Designing a minibinder against hemerythrin

The target is hemerythrin from a Gammaproteobacteria bacterium.

Target sequence: MPLVEWTDELVVGVPAIDNAHREFVDLLNALPEAPPEEFRRLFARLAEHTREHFAEEEQLMERSAFPVTAVHKAEHERVLAELEEVLQQLERDDIEGAREYVREQLSAWFVLHRNTMDYVTAVHIQRTLG

Starting binder sequence: QSPMELMQLVLNDADLSPEIEKLVLEKLPILDEKFKEIMKKYPKEEAMKESIKLVNDVAEEVNKYASEKDKEEVKLTSLQVIMIFLVYIRKYL

Computed backbone of the complex, before any changes:
Amino acid sequence: MPLVEWTDELVVGVPAIDNAHREFVDLLNALPEAPPEEFRRLFARLAEHTREHFAEEEQLMERSAFPVTAVHKAEHERVLAELEEVLQQLERDDIEGAREYVREQLSAWFVLHRNTMDYVTAVHIQRTLG
Amino acid sequence: QSPMELMQLVLNDADLSPEIEKLVLEKLPILDEKFKEIMKKYPKEEAMKESIKLVNDVAEEVNKYASEKDKEEVKLTSLQVIMIFLVYIRKYL
């Protein structure tokens, strides 16, 4: 069963963001049932993908002069720090702690973040750069 | 930057009719005061839920007077205010 079901309601209308969100959701949904070595590999891929996505989104925010860019970046920095902590848990073989983080925290965070921060950011980008 | 300063930046960028802009401007001090009360009263998870409810309740009140065009801008404004409050909660609570 997927943690996040991809529907058209998740599309924000900026292709770079939508493509990155689709990849994130695919990785997120593959993680809960992955065997330990596959979990480790997929989570590292999710963390790298997330870092790349945040950097691209931040460039778009800066180019579009989004009023609350600093607020959005602060949330990105917080999440990247969490992902790094989970990578350290995985180095210590705490696979079940990492599964719980993905299932309970990361999935819920994605939905709320997309529905609030990413949605309004995408509208602003379309109005100014599109 | 304080929540009040950030909300002002959001309002300055919004494409609202003058009447709705004035109404929203009048609500900002109320939002700021009630947000501070939420931060004192509730732990993190409840504070986030209460803050979303607060912003949505204020948006609903404003929308009683808003055209359909203004309602779209009120929605975008409210989401940015929610963003400000949630990030502030996660940072300080």

Every structure here is a model, and each gain, loss or tie in binding is computed rather than measured.

We begin with L79M, taking the starting design as the reference. The binder's Leu79, on its fourth helix, rests against the target's Thr116 and Tyr119. The replacement is predicted to diminish binding. Methionine keeps Tyr119 and reaches Val120 but leaves Thr116, perhaps a poor trade.

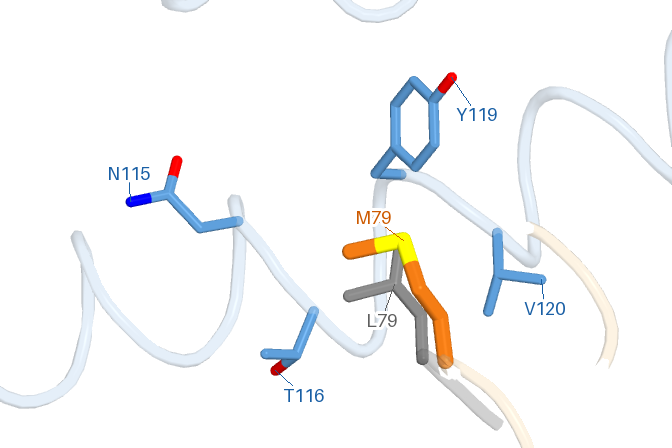
L79M beside the target's Asn115, Thr116, Tyr119 and Val120, with the old side chain gray, the new one orange and target residues blue. Throughout, dashed lines are the polar contacts of just the one model drawn; the text goes by what most predictions agree on, which may be fewer bonds.

Further along that helix is R90H. The binder's arginine forms a salt bridge with the target's Glu75 and lies against the like-charged Arg78. This mutant is expected to hurt badly. Histidine scarcely reaches either partner, and the binder's Leu86 loses the target's Leu112, so a short, rigid ring may unsettle this end of the interface.

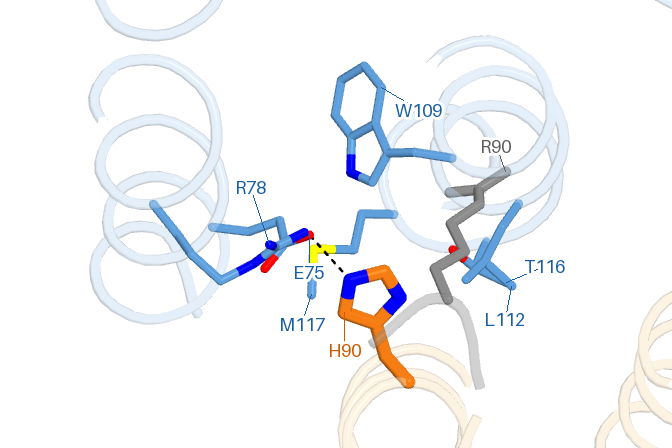
R90H near the target's Glu75 and Arg78, with the old binder laid onto the new pose.

In E73Q/V87E, we replace the binder's Glu73, which pairs with the target's Arg127, and Val87, which sits on the target's Val71 and Met117. Predicted binding falls sharply. Gln73 gives up the salt bridge, while Glu87 leaves Met117 and gains a bridge to the target's Arg78 at the price of approaching the negative Glu75. Packing is also lost at binder positions 6, 79 and 86. A charge in a greasy patch is a plausible cause, but we cannot separate the two replacements.

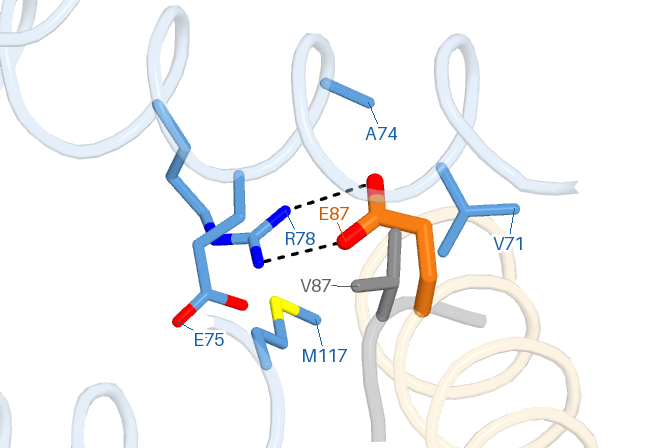
V87E with the target's Val71, Ala74, Glu75, Arg78 and Met117.

Now consider L76F, where the binder's leucine covers the target's Val120 and Val123. Here the replacement is expected to hurt. The ring keeps both valines and adds the target's His124 and Arg127, but the binder's Leu79 comes off Thr116 and its Gln80 off Phe66. In these surroundings, the extra bulk seems to displace its neighbors.

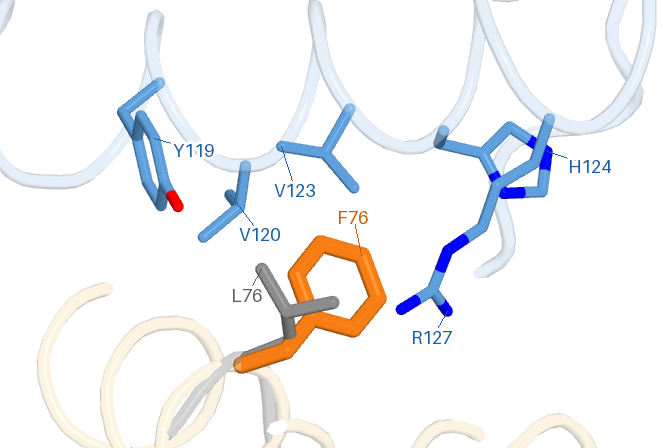
L76F among the target's Tyr119, Val120, Val123, His124 and Arg127.

M83Y changes the middle of the binder's fourth helix, where methionine nestles among the target's Phe66, Val68, Val71, His72 and Met117. Predicted binding holds about steady. Tyrosine keeps Val71 and Met117, trades the others for Glu75, His113 and Thr116, and hydrogen bonds to His113. Gains and losses apparently cancel, and we keep methionine.

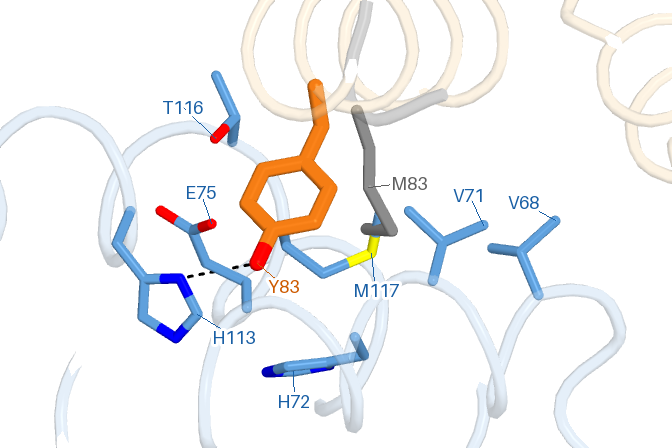
M83Y with nearby target residues, including Val71, His113 and Met117.

With L76G, we remove the binder side chain that lies on the target's Val120 and Val123. This is predicted to diminish binding. Glycine only grazes Val120, probably leaving a hydrophobic patch uncovered.

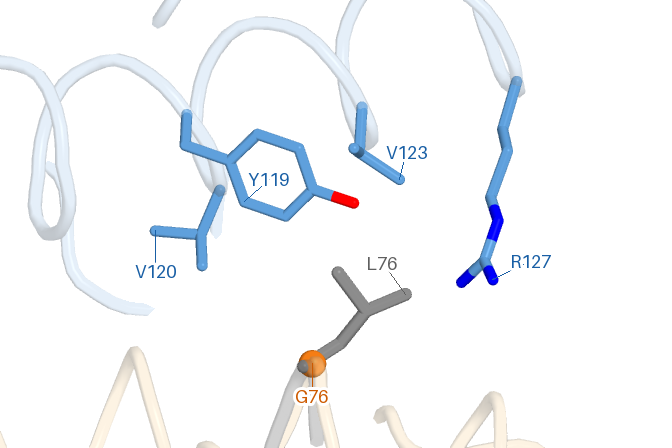
L76G opposite the target's Tyr119, Val120, Val123 and Arg127.

Y88F takes the hydroxyl off a binder tyrosine that has no lasting contact with the target. The expected effect is negligible. Phenylalanine makes no lasting contact either, which likely explains the tie, and the reference stands.

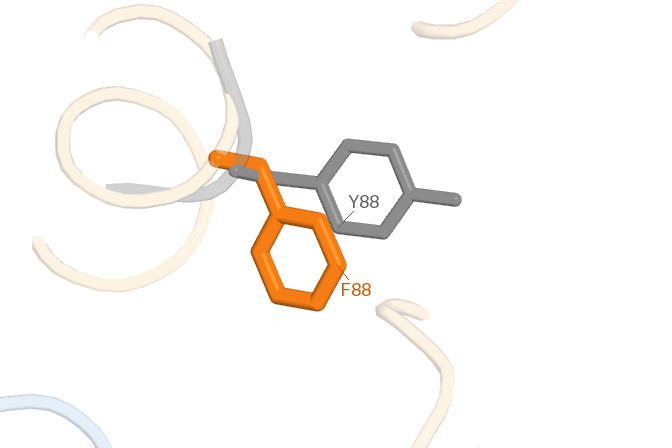
Y88F, with no target residue close enough to be drawn.

L76E/L86T alters two binder leucines, the first on the target's Val120 and Val123, the second on its Leu112. Together they are predicted to diminish binding greatly. Glu76 forms a salt bridge with the target's Arg127 but abandons Val120, and Thr86 loses hold of Leu112. The new charge pair seemingly cannot repay the lost hydrophobic packing, though each replacement's share is unknown.

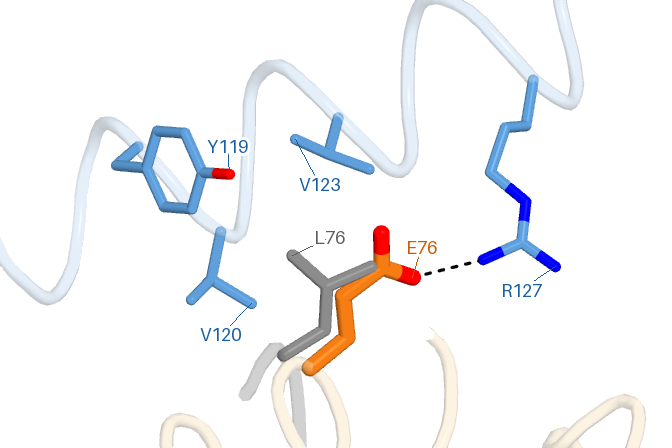
L76E with the target's Tyr119, Val120, Val123 and Arg127.

Next is Q80G. The binder's glutamine lies against the target's Phe66, Val68 and Val120. Removing it is predicted to boost binding, and this mutant becomes the reference. Glycine itself only brushes Val120, but the binder's first helix gains contacts: Val10 meets the target's Val68, and Asp13 hydrogen bonds to His124. The binder's Leu76 also shifts from Val120 to Tyr119, and its Ile84 leaves Val68. Glycine usually destabilizes a helix, but here a long polar side chain may have been obstructing a better fit.

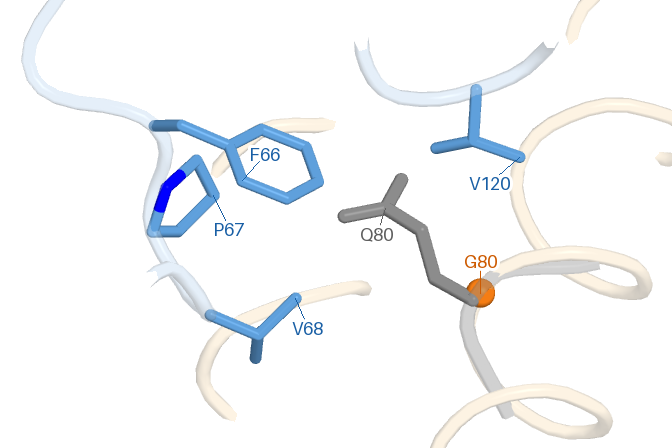
Q80G facing the target's Phe66, Pro67, Val68 and Val120.

On that background we try D13H/E72F. The binder's Asp13 touches the target's Pro67 and bonds to His124, while its Glu72 has no steady partner. The pair is expected neither to help nor to hurt, and is set aside. His13 keeps Pro67 without the hydrogen bond, Phe72 skims the target's Tyr119 and Arg127, and the binder's Leu9 picks up Pro67. Small gains may offset the missing bond.

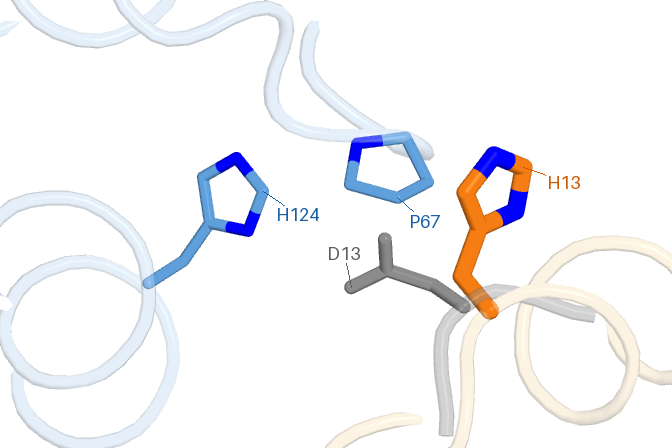
D13H beside the target's Pro67 and His124.

L6I/V10I concerns the binder's first helix, where Leu6 touches the target's Val71 and Val10 its Val68. We can expect this mutant to hurt. Both contacts survive, and Ile6 adds Val68, but the binder's Leu79 loses Thr116 and Val120, and its Met83 loses Phe66. The reshaped side chains may prop the fourth helix away from the target.

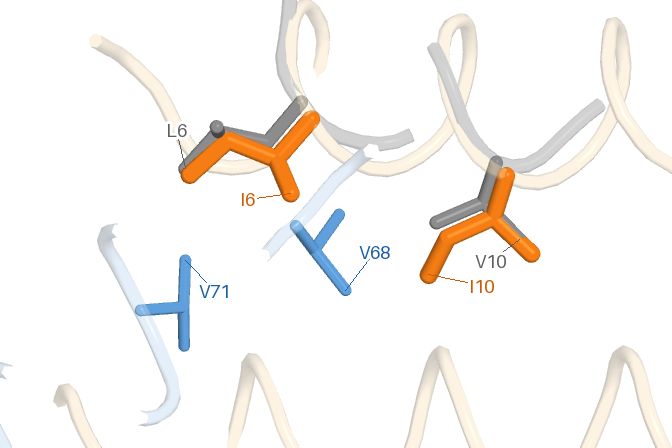
L6I/V10I against the target's Val68 and Val71.

K75N shortens a binder lysine that just brushes the target's Tyr119. Predicted binding is essentially unchanged. Asparagine finds no stable partner, but there was presumably little to lose.

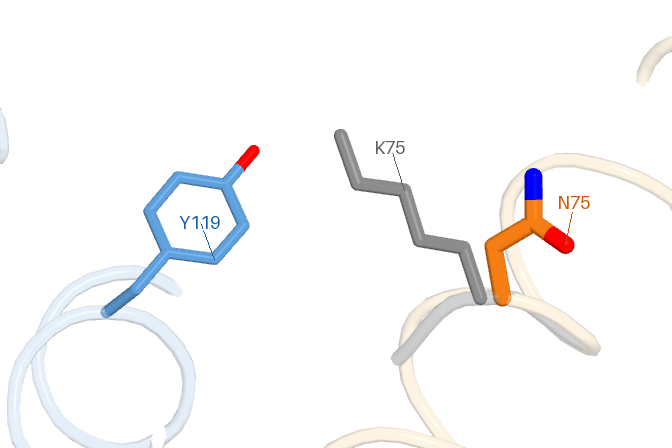
K75N near the target's Tyr119.

K75L swaps the same lysine, still at the edge of the target's Tyr119, for a hydrophobic residue. Again the prediction hardly moves. Leucine makes no steady contact, although the binder's Met83 regains the target's His72. The position seems peripheral, and lysine stays.

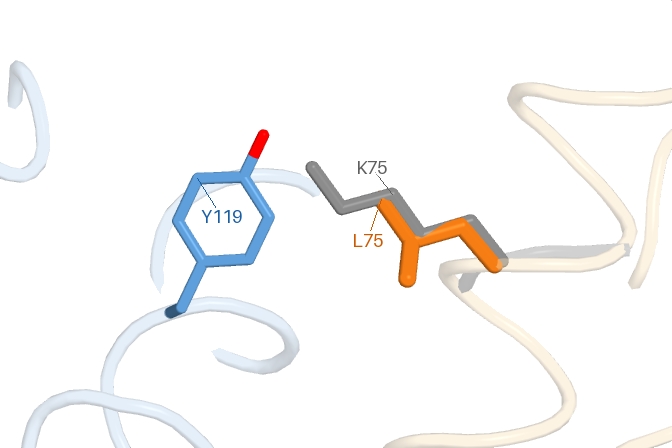
K75L near the target's Tyr119.

We return to L76F, now with Gly80 in the binder and Leu76 resting on the target's Tyr119 and Val123. This time it is expected to help, and it joins the reference. Phenylalanine covers Val120 and Val123, while the binder's Leu79 releases Val120, its Leu9 meets Val68 and its Lys75 settles on Tyr119. The two L76F mutants differ only at position 80, which suggests that removing the glutamine lets the interface accommodate the ring.

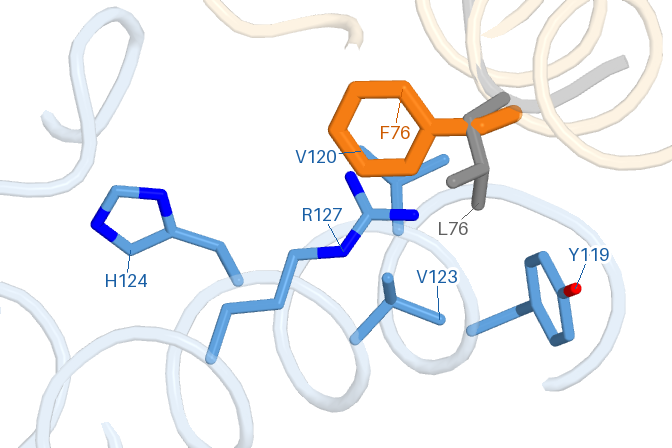
L76F on the Gly80 background, among the target's Tyr119, Val120, Val123, His124 and Arg127.

In L79M/R90Q, the binder's Leu79 starts on the target's Thr116 and Tyr119, and its Arg90 is bridged to Glu75 beside Arg78. The combination is predicted to boost binding and becomes the reference. Met79 now keeps both partners, Gln90 lies on Arg78 without the salt bridge, and the binder's Met83 regains Val71. Unlike histidine, glutamine may be flexible enough to stay in contact, and it brings no positive charge to Arg78. Neither replacement was tried alone on this background, so neither gets sole credit.

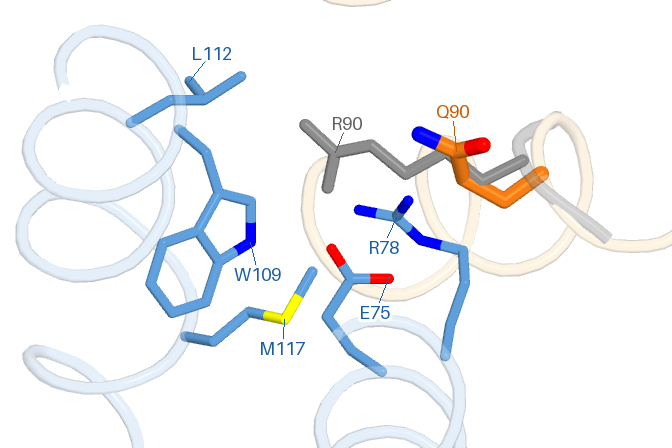
R90Q with nearby target residues, including Glu75 and Arg78.

L9E puts a charge where the binder's leucine touches the target's Val68. Little change in binding is predicted, so leucine remains. Glutamate only skirts the target's Pro67 and Val68, and the binder's Met83 slips off Val71. The contacts do not explain why these losses cost so little.

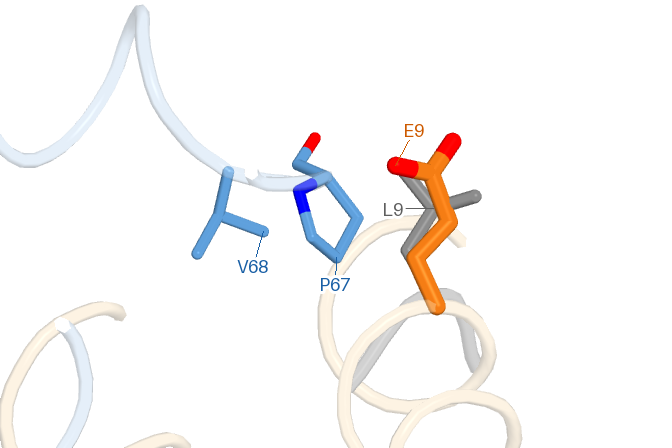
L9E beside the target's Pro67 and Val68.

K75H/Q90K replaces the binder's Lys75, on the target's Tyr119, and Gln90, on its Arg78. The expected result is a tie, leaving the reference as it is. His75 keeps Tyr119, and Lys90 restores the salt bridge to the target's Glu75 while sitting near Arg78. Attraction and repulsion may roughly balance.

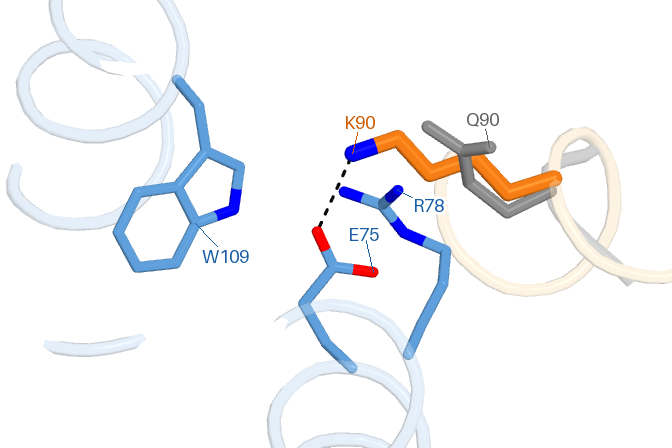
Q90K with the target's Glu75, Arg78 and Trp109.

The best design therefore carries L76F/L79M/Q80G/R90Q. It is predicted to bind far better than the start, with a confidently modelled interface.

Final binder sequence: QSPMELMQLVLNDADLSPEIEKLVLEKLPILDEKFKEIMKKYPKEEAMKESIKLVNDVAEEVNKYASEKDKEEVKFTSMGVIMIFLVYIQKYL

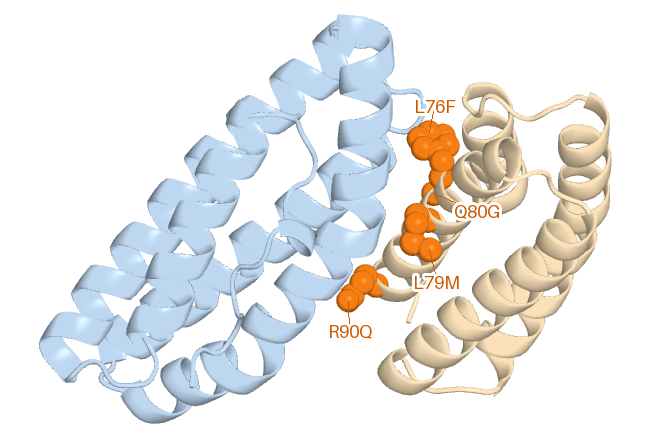
The final complex, with the target pale blue, the binder pale orange and the side chains that differ from the start as orange spheres.

What does this target want? The predictions favor a largely hydrophobic face on the binder's fourth helix: Phe76 on the target's Val120 and Val123, Met79 on Thr116 and Tyr119, Met83 and Val87 around Val71 and Met117, and Leu86 on Leu112. Tyrosine serves about as well at binder position 83. They favor glycine over glutamine at 80, and phenylalanine at 76 only once that room is made. Methionine at 79 is supported only alongside the other retained replacements.

At the edges, the favored binder keeps Glu73 paired with the target's Arg127 and has a long, flexible polar residue, such as glutamine or lysine, at 90. Its Leu6 and Val10 cover the target's Val71 and Val68, while binder positions 9, 75 and 88 appear tolerant. The predictions argue against histidine at 90, glycine at 76, isoleucines at both 6 and 10, and mutants that put polar or charged residues at 76, 86 or 87, even when they gain a salt bridge.